Target, an archaeal GTP-dependent dephospho-CoA kinase: MISVGDVVTARLLEAGRQPDVAAIDGRTEREPIDDEIDAILDGLTGRRVRVENESATLSESLLTAIRDGVHGETDDPVTISVDGEEDLAALPAIVLAETGSSVVYGQPGEGMVHVAVDDAVTATARDLLARFDGDTDAALAILDADGPD

Starting antibody Fv: VH: DVQLQESGPSLVKPSQTLSLTCSVTGDSLRIFQLSWIRKFPGNRLEYMGFVHLVGQASYNPSLKSRISITRDTSKNQYYLDLNSVTTEDTATYYCANSKFDYWGQGTLVTVSA VL: DIVLTQSPATLSVTPGNSVSLSCRASQSVSSYLHWYQQKSHESPRLLIKYVSTLESGIPSRFSGSGSGTDFTLSINSVETEDFGMYFCQQVDVSPVTFGGGTKLEIK

Folding the sequences together gives this model.
């Protein structure tokens, strides 16, 4: 299970379900949701990785951190603290997850959106990633690094 | 920045399908979810539902049998279809992003014979 | 569905005075409550998110407080541009719901 967003991740923890990979807002520049959410997120265990990701971009450090968290051989959960924009992490998470996996991400106000990963959803996520500015071939190469050898 | 704008017919007859478009301009990749909200005469607001960036949708149970929210990512457009309308569906219809900090201008739809 | 009851329905105020608008939820929504302003012929404008966090560009005369079921929007020294409708919104439990609104008008 992969989660993206502070509220979604906090709700999963309250339900006793820490995700295998969580991407959360690591930033004072983003307005805090409330102190209650921050207190719940302090309960995240496992490794913590800090990355930067500017608005409307997908940085190589973010993509690498998600790939390594999803495909790494580890028993421990990974929390990725994103300085900048973490919301876009849902796209690479969908691309990297195996079919049948869950990617859960939140929107302010609705609670959780659960994406059951399949070939159609993955194809949509790859198409959206190809629209980003910058070197999309390099970005997709990072996501495919654990693919067929 | 992101800008949202609703478009579609202002008058729909009862029993027809109301079809609206929300067009997104600017930094369209900041839109992870597009929601539809309507405001009835008398100032009552109703959240109708949303469609997610990857095409999955969720609806207010009160509308579930009549509503469809879809998207076309190549056009940066989101669509609302409301089937079998009655005069009680007369409202101003808004689209908004997931954080509700960007709203369209709204479009008044009157359902009248 | 969570019902949000706003009171008063209409509040008349002389510019320069301070006001408080009430929003009461039918069950706890924790801190998942937003406030909006809507002027005539405009779309809703997000003022305050998560009870007390001002949205960027909103004047500091607006403030929010409360938790659980009882929430308050306060406007310190009302200005003529503040007249219009005010709505609360809960975002804790699906479906998202709105209050019936408070009309702020000149006395």
């Amino acid at each position: 299970m992969i989660s993206v967003g502070d509220v979604v991740t906090a709700r999963l923890l309250e339900a006793g379900r820490q995700p295998d990979v969580a991407a959360i807002d690591g930033r004072t520049e983003r307005e805090p949701i409330d102190d209650e959410i921050d207190a719940i997120l302090d309960g995240l265990t496992g490794r913590r990785v800090r990355v930067e990701n500017e608005s409307a971009t997908l940085s190589e450090s973010l993509l690498t951190a998600i790939r390594d968290g999803v495909h790494g051989e580890t028993d421990d959960p990974v929390t990725i603290s994103v300085d900048g924009e973490e919301d876009l992490a849902a796209l690479p998470a969908i691309v990297l997850a195996e079919t049948g996996s869950s990617v859960v991400y939140g929107q302010p106000g609705e609670g959780m959106v659960h994406v059951a990963v399949d070939d159609a959803v993955t194809a949509t996520a790859r198409d959206l990633l190809a629209r980003f500015d910058g070197d999309t071939d390099a970005a997709l190469a990072i996501l495919d690094a654990d693919g067929p050898d | 920045d992101v800008q949202l704008q609703e478009s579609g017919p202002s008058l729909v007859k009862p029993s027809q399908t109301l079809s609206l478009t929300c067009s997104v301009t600017g930094d369209s990749l900041r839109i992870f979810q597009l929601s539809w909200i309507r405001k009835f005469p008398g100032n009552r607001l109703e959240y109708m539902g949303f469609v997610h960036l990857v095409g999955q949708a969720s609806y207010n149970p009160s509308l579930k049998s009549r509503i469809s929210i879809t998207r076309d990512t190549s056009k940066n457009q989101y669509y609302l279809d409301l089937n079998s309308v009655t005069t009680e569906d007369t409202a101003t219809y808004y689209c908004a992003n997931s954080k509700f900090d960007y709203w369209g201008q709204g479009t008044l739809v009157t359902v009248s014979a | 569905d969570i019902v949000l009851t706003q009171s008063p329905a209409t509040l008349s105020v002389t510019p320069g005075n301070s006001v408080s608008l009430s929003c009461r939820a039918s069950q706890s929504v924790s801190s998942y409550l937003h406030w909006y302003q809507q002027k005539s012929h405009e779309s809703p404008r997000l003022l305050i998110k998560y009870v007390s966090t001002l949205e960027s560009g909103i004047p500091s005369r607006f403030s929010g407080s409360g938790s659980g079921t009882d929430f308050t929007l306060s406007i310190n020294s009302v200005e003529t541009e503040d007249f219009g409708m005010y709505f609360c919104q809960q975002v804790d439990v699906s479906p998202v719901t709105f209050g019936g609104g408070t009309k702020l008008e000149i006395k």

The site centres on target strands carrying Y105, Q107, E110 and V113. Nearby lie a hydrophobic patch (L88, L91, I94, L128, F132), the acidic E85 and D87, and a flank formed by V7, R11, E36 and I37. Numbering is sequential along each chain, and residues not labelled heavy-chain or light-chain belong to the target. All structures and effects described here are model predictions, untested by experiment. Each step mutates the template, the best design so far.

## Step 1: CDR-H2 and CDR-L2

The heavy chain takes F to W at position 50 and L to P at 53, the light chain E to Q at 55. Heavy-chain F50 rests on E110 and V113 and heavy-chain L53 on L91, while the glutamate has no stable contact. Predicted affinity falls, and the starting template stays. No reliable pose emerges, though the bulkier ring or the backbone-restricting proline may disturb CDR-H2.

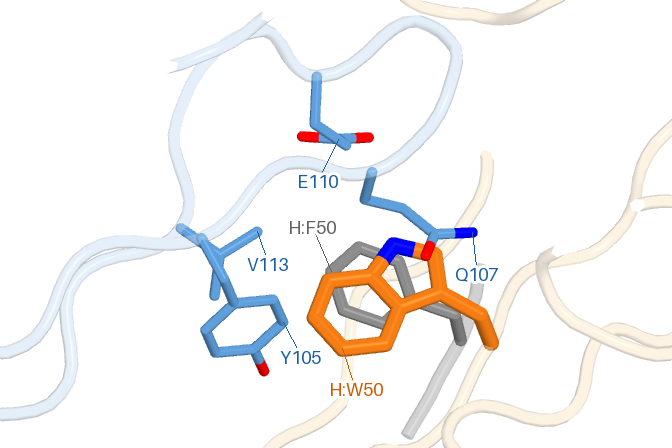
Heavy-chain F to W at position 50 near Y105, Q107, E110 and V113, with the old side chain gray, the new orange and the target blue. Each close-up shows one of several predicted models, with close polar atoms joined by dashes; the text follows the consensus of the predictions, so the two can differ.

## Step 2: Two aromatic substitutions

Heavy-chain Q to W at position 56 replaces a residue grazing V115; light-chain K to Y at 49 alters a framework residue without steady contact. The pair comes out far behind in the prediction and is dropped. The complex is too uncertain to show why.

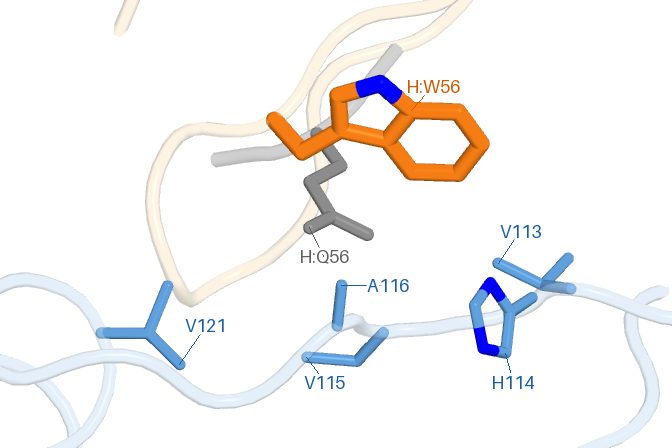
Heavy-chain Q to W at position 56 near V113, V115 and V121.

## Step 3: Polar light-chain residues

The light chain takes K to N at position 49, S to Q at 56 and S to R at 94. Of the old residues, only the last reaches the target, brushing E110. The set is predicted to be harmful and is discarded. Arginine near a glutamate looks attractive, but no dependable pose supports that pairing.

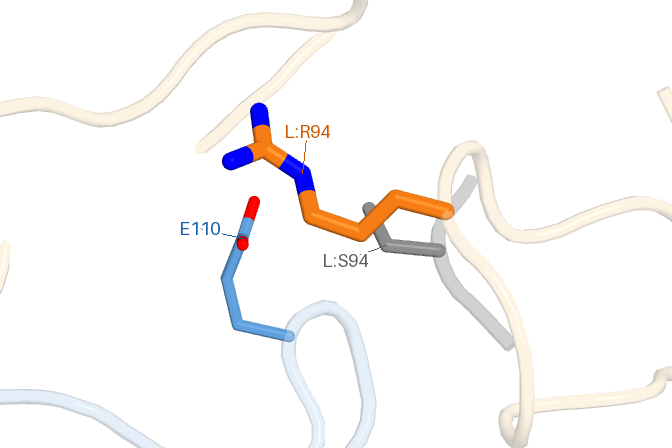
Light-chain S to R at position 94 beside E110.

## Step 4: CDR-H2 at the strands

Heavy-chain H to F at position 52 and V to L at 54 accompany light-chain S to G at 56. The histidine hydrogen-bonds to Y105 and packs against it and V113. The valine skims L91, I94 and their neighbours, and the serine has no steady contact.

Predicted affinity rises, and all three mutations enter the template. In a shifted pose, heavy-chain F52 lies against Y105, G106, E110 and V113. Heavy-chain L54 packs on I94 and Y105, with a backbone hydrogen bond to the latter, and heavy-chain Q56 also bonds to Y105. The glycine makes no lasting contact. Fuller nonpolar packing probably helps, though no mutation is isolated.

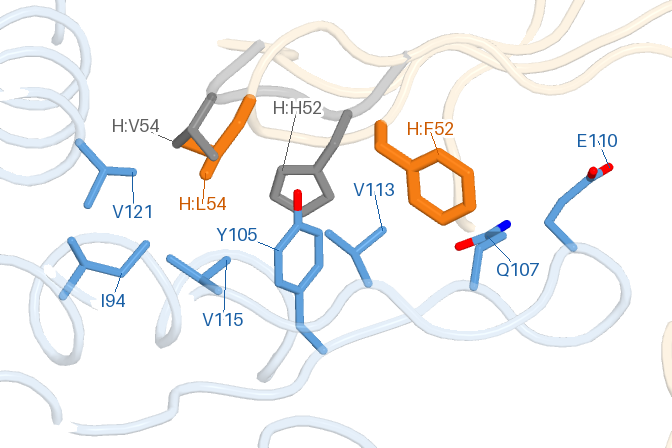
Heavy-chain V to L at position 54 and H to F at 52 among I94, Y105, E110 and V113.

## Step 5: Heavy-chain position 30

Heavy-chain R to T at position 30 shortens a side chain lying against R131 and F132. The mutation is predicted to be harmless but brings no gain, so it is not kept. Threonine retains F132, packs on A56 and hydrogen-bonds to its backbone, suggesting that the positive charge is dispensable.

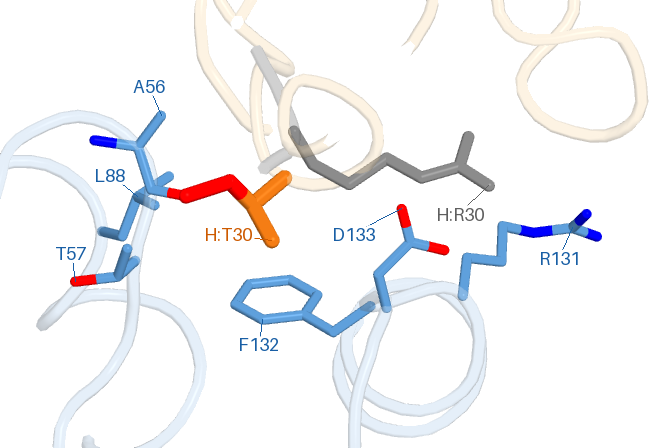
Heavy-chain R to T at position 30 near A56, R131 and F132.

## Step 6: Two lysines and an amide

The heavy chain takes F to K at position 52 and D to N at 101, the light chain S to K at 94. The phenylalanine covers Y105, G106, E110 and V113, the aspartate has no steady partner, and the serine grazes G109. Predicted affinity falls sharply, and the template stands. No trustworthy pose remains; putting a charge where the ring packed is one plausible cause.

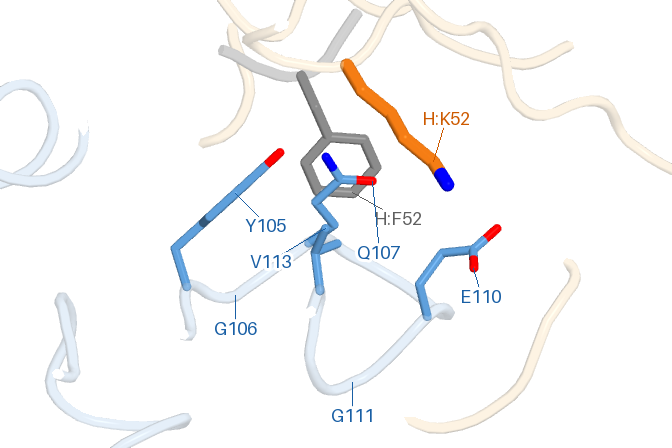
Heavy-chain F to K at position 52 near Y105, G106, E110 and V113.

## Step 7: Redistributing aromatic rings

Heavy-chain F to W at position 100 and D to F at 101 join light-chain Y to A at 32. The old phenylalanine brushes Q107, the aspartate lacks stable contacts, and the tyrosine packs on V7, I37 and P108. The variant comes out level in the prediction and is not adopted. Alanine gives up the tyrosine's contacts and neither new ring adds packing, while heavy-chain S28 gains a backbone hydrogen bond to D133. Either the tyrosine matters little or the changes offset one another.

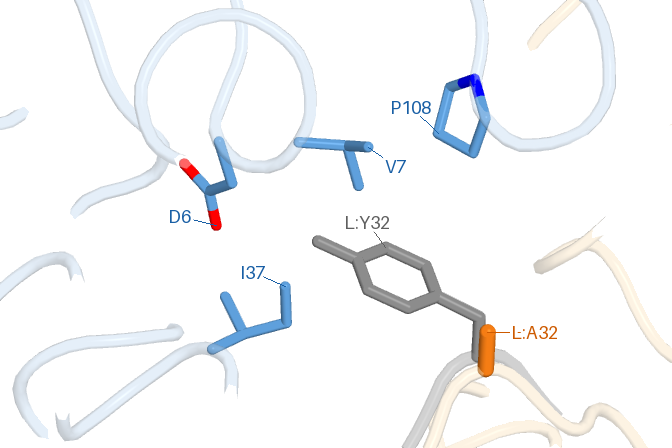
Light-chain Y to A at position 32 near V7, I37 and P108.

## Step 8: CDR-H1 and CDR-L3

Heavy-chain R to I at position 30 is paired with light-chain V to D at 93. The arginine lies against R131 and F132, and the valine just reaches G109. The pair is predicted to be helpful and joins the template. Isoleucine packs on F132, aspartate still only grazes G109, and heavy-chain S28 bonds through its backbone to D133. A nonpolar neighbour may suit F132, but charge removal alone is an unlikely explanation, since threonine gave no gain. The aspartate may share the credit.

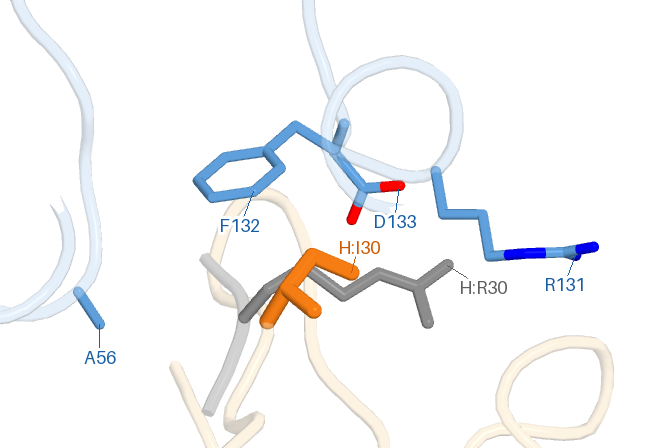
Heavy-chain R to I at position 30 near R131, F132 and D133.

## Step 9: Three contacting residues

The heavy chain takes L to K at position 29 and L to V at 54, the light chain S to Q at 30. Heavy-chain L29 touches A56; heavy-chain L54 packs on I94 and V115 and bonds through its backbone to Y105; the serine hydrogen-bonds to D34.

This variant finishes far behind in the prediction and is set aside. The pose moves: lysine finds no partner, glutamine merely brushes E36, and valine touches I94 and T124 without the Y105 bond. Heavy-chain Y47 also loses E110. Together with step 4, this hints that leucine seats CDR-H2 better than valine.

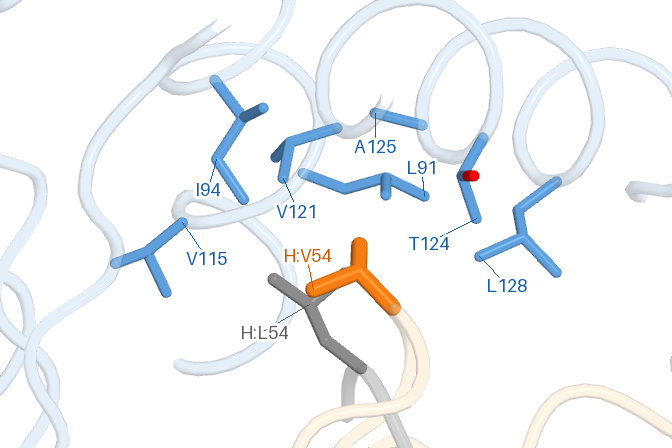
Heavy-chain L to V at position 54 among I94, V115 and T124.

## Step 10: Moving hydroxyl groups

Heavy-chain F to Y at position 52 comes with light-chain S to L at 30 and Y to F at 50. The old residues respectively pack on Y105, E110 and V113, hydrogen-bond to D34, and rest on I33. Predicted affinity falls, leaving the template unchanged. Both rings keep their packing, and the new tyrosine bonds to the E110 backbone. However, leucine loses D34 and heavy-chain S28 loses D133, which may outweigh that addition.

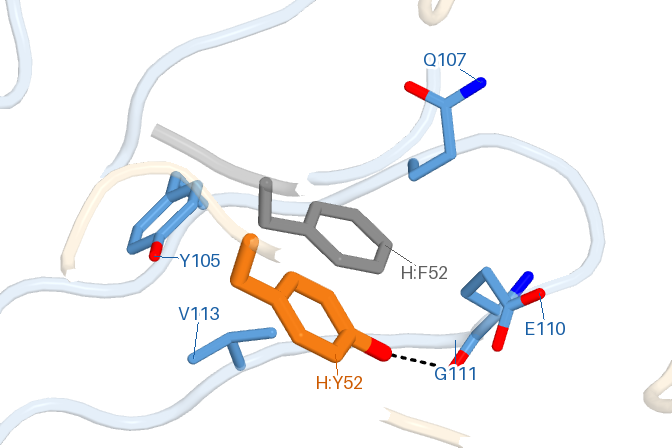
Heavy-chain F to Y at position 52 near Y105, E110 and V113.

## Step 11: Three heavy-chain loops

The heavy chain takes S to G at position 28, F to Y at 52 and D to S at 101. The serine's backbone bonds to D133, the phenylalanine covers Y105, E110 and V113, and the aspartate skims S55. The combination is predicted to be harmful and is not retained. Tyrosine again bonds to the E110 backbone, but the D133 bond disappears, as does that between heavy-chain L54 and Y105. The hydroxyl may fit poorly, although it is never tested alone.

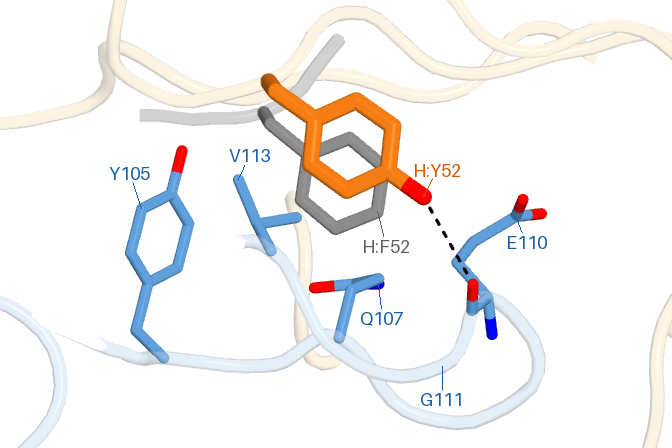
Heavy-chain F to Y at position 52 beside Y105, Q107, E110 and V113.

## Step 12: The polar end of CDR-H2

Heavy-chain Q to F at position 56 and S to L at 58 replace hydrogen-bond partners of Y105 and E110, respectively. Light-chain D to E at 93 lengthens a residue grazing G109. Predicted affinity drops steeply, and the mutations are discarded. No pose is reliable, but the result echoes step 2: heavy-chain position 56 may accommodate a flexible amide better than a ring.

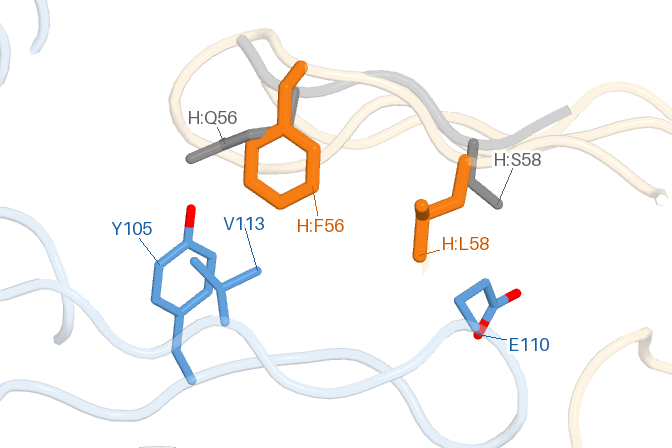
Heavy-chain Q to F at position 56 and S to L at 58 near Y105, E110 and V113.

## Step 13: CDR-H1 at the hydrophobic patch

The heavy chain takes G to A at position 26, which brushes D133, and F to N at 32, which packs on L91, L128 and F132. The prediction puts this pair behind the template, which stays. Neither new residue holds a contact. A small polar amide probably cannot replace the ring on this nonpolar surface, despite new contacts elsewhere.

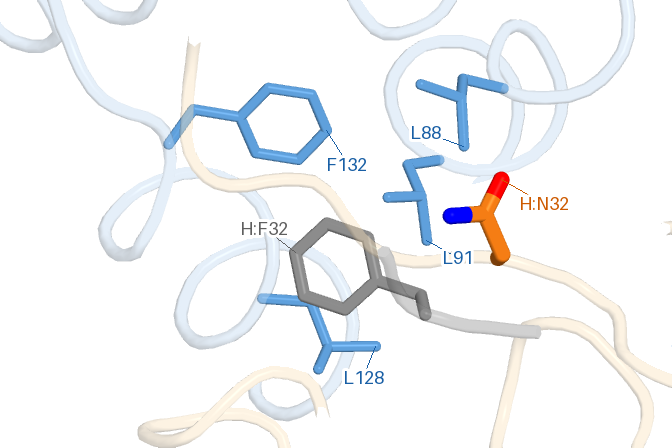
Heavy-chain F to N at position 32 among L88, L91, L128 and F132.

## Step 14: CDR-H3 at the acidic pair

Heavy-chain S to G at position 98 and K to N at 99 alter a backbone hydrogen-bond partner of Q107 and a lysine forming salt bridges with E85 and D87. Predicted affinity falls, so neither is kept. Glycine preserves the backbone bond, while asparagine touches E85 and hydrogen-bonds to D87. Lost charge pairing is the likelier cause.

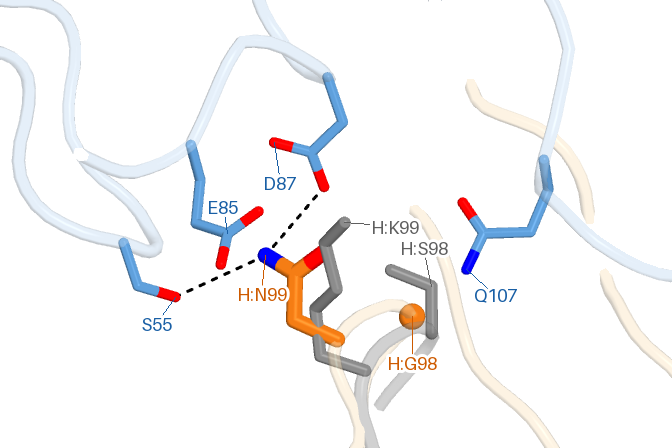
Heavy-chain K to N at position 99 and S to G at 98 near E85, D87 and Q107.

## Step 15: Heavy-chain position 101

Heavy-chain D to E at position 101 extends a side chain that only skims S55. Predicted affinity is essentially unchanged, as is the template. Glutamate makes no steady contact, consistent with a peripheral position.

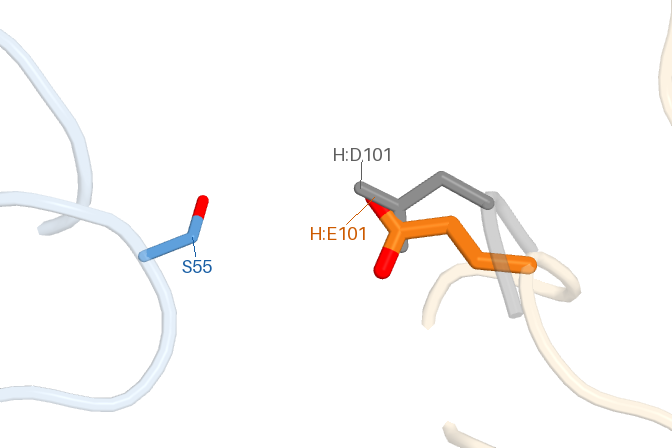
Heavy-chain D to E at position 101 beside S55.

## Step 16: CDR-H1 and CDR-H3

The heavy chain takes F to N at position 32, K to I at 99 and D to S at 101. The old residues respectively pack on L91, L128 and F132, pair with E85 and D87, and brush S55. The set is predicted to be very harmful and is dropped. Asparagine and isoleucine make only glancing contacts, and serine no stable one. The losses suspected in steps 13 and 14 probably add up.

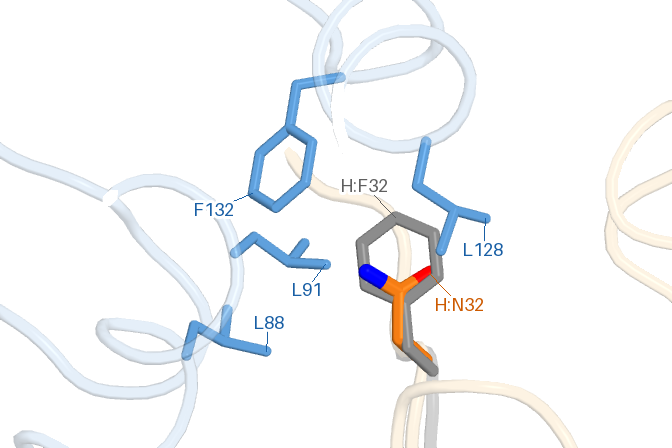
Heavy-chain F to N at position 32 near L88, L91, L128 and F132.

## Step 17: Light-chain position 92

Light-chain D to L at position 92 replaces an aspartate that formed a salt bridge with R11 in the starting design but now only grazes G109. The mutant comes out ahead in the prediction and becomes the template. Leucine packs on V7 and I37 and makes a backbone-to-backbone hydrogen bond with G109. This single mutation is responsible for the gain, probably by placing a nonpolar side chain against two aliphatic residues, although contacts elsewhere also rearrange.

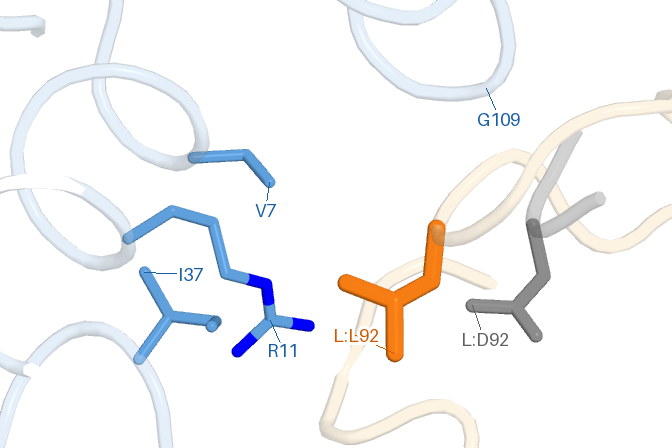
Light-chain D to L at position 92 among V7, R11, I37 and G109.

## What the target favors

The best design combines steps 4, 8 and 17. It has a confidently modelled interface and far higher predicted affinity than the start.

Final Fv: VH: DVQLQESGPSLVKPSQTLSLTCSVTGDSLIIFQLSWIRKFPGNRLEYMGFVFLLGQASYNPSLKSRISITRDTSKNQYYLDLNSVTTEDTATYYCANSKFDYWGQGTLVTVSA VL: DIVLTQSPATLSVTPGNSVSLSCRASQSVSSYLHWYQQKSHESPRLLIKYVSTLEGGIPSRFSGSGSGTDFTLSINSVETEDFGMYFCQQVLDSPVTFGGGTKLEIK

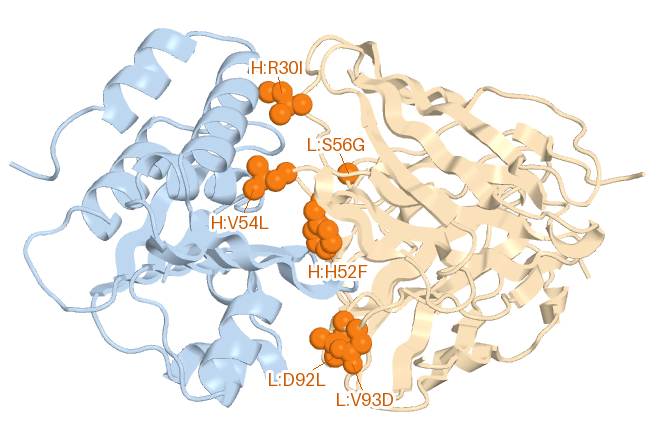
The final complex, with the target pale blue, the binder pale orange and side chains differing from the start as orange spheres.

The predictions favor nonpolar side chains in three places: heavy-chain F52 and L54 around Y105, V113 and I94; heavy-chain I30 and F32 at the F132 patch; and light-chain L92 against V7 and I37. Only the last gain is isolated by a single mutation.

Around this packing, they favor a positive charge at heavy-chain 99 for E85 and D87, and glutamine at heavy-chain 56 for Y105. In the final model, heavy-chain Y47 hydrogen-bonds to E110, light-chain S30 to D35, and light-chain D93 pairs with R11.

Combinations predicted to bind less well suggest avoiding lysine or tyrosine at heavy-chain 52, rings at heavy-chain 56, asparagine at heavy-chain 32, neutral residues at heavy-chain 99, larger residues at light-chain 30 and basic ones at light-chain 94.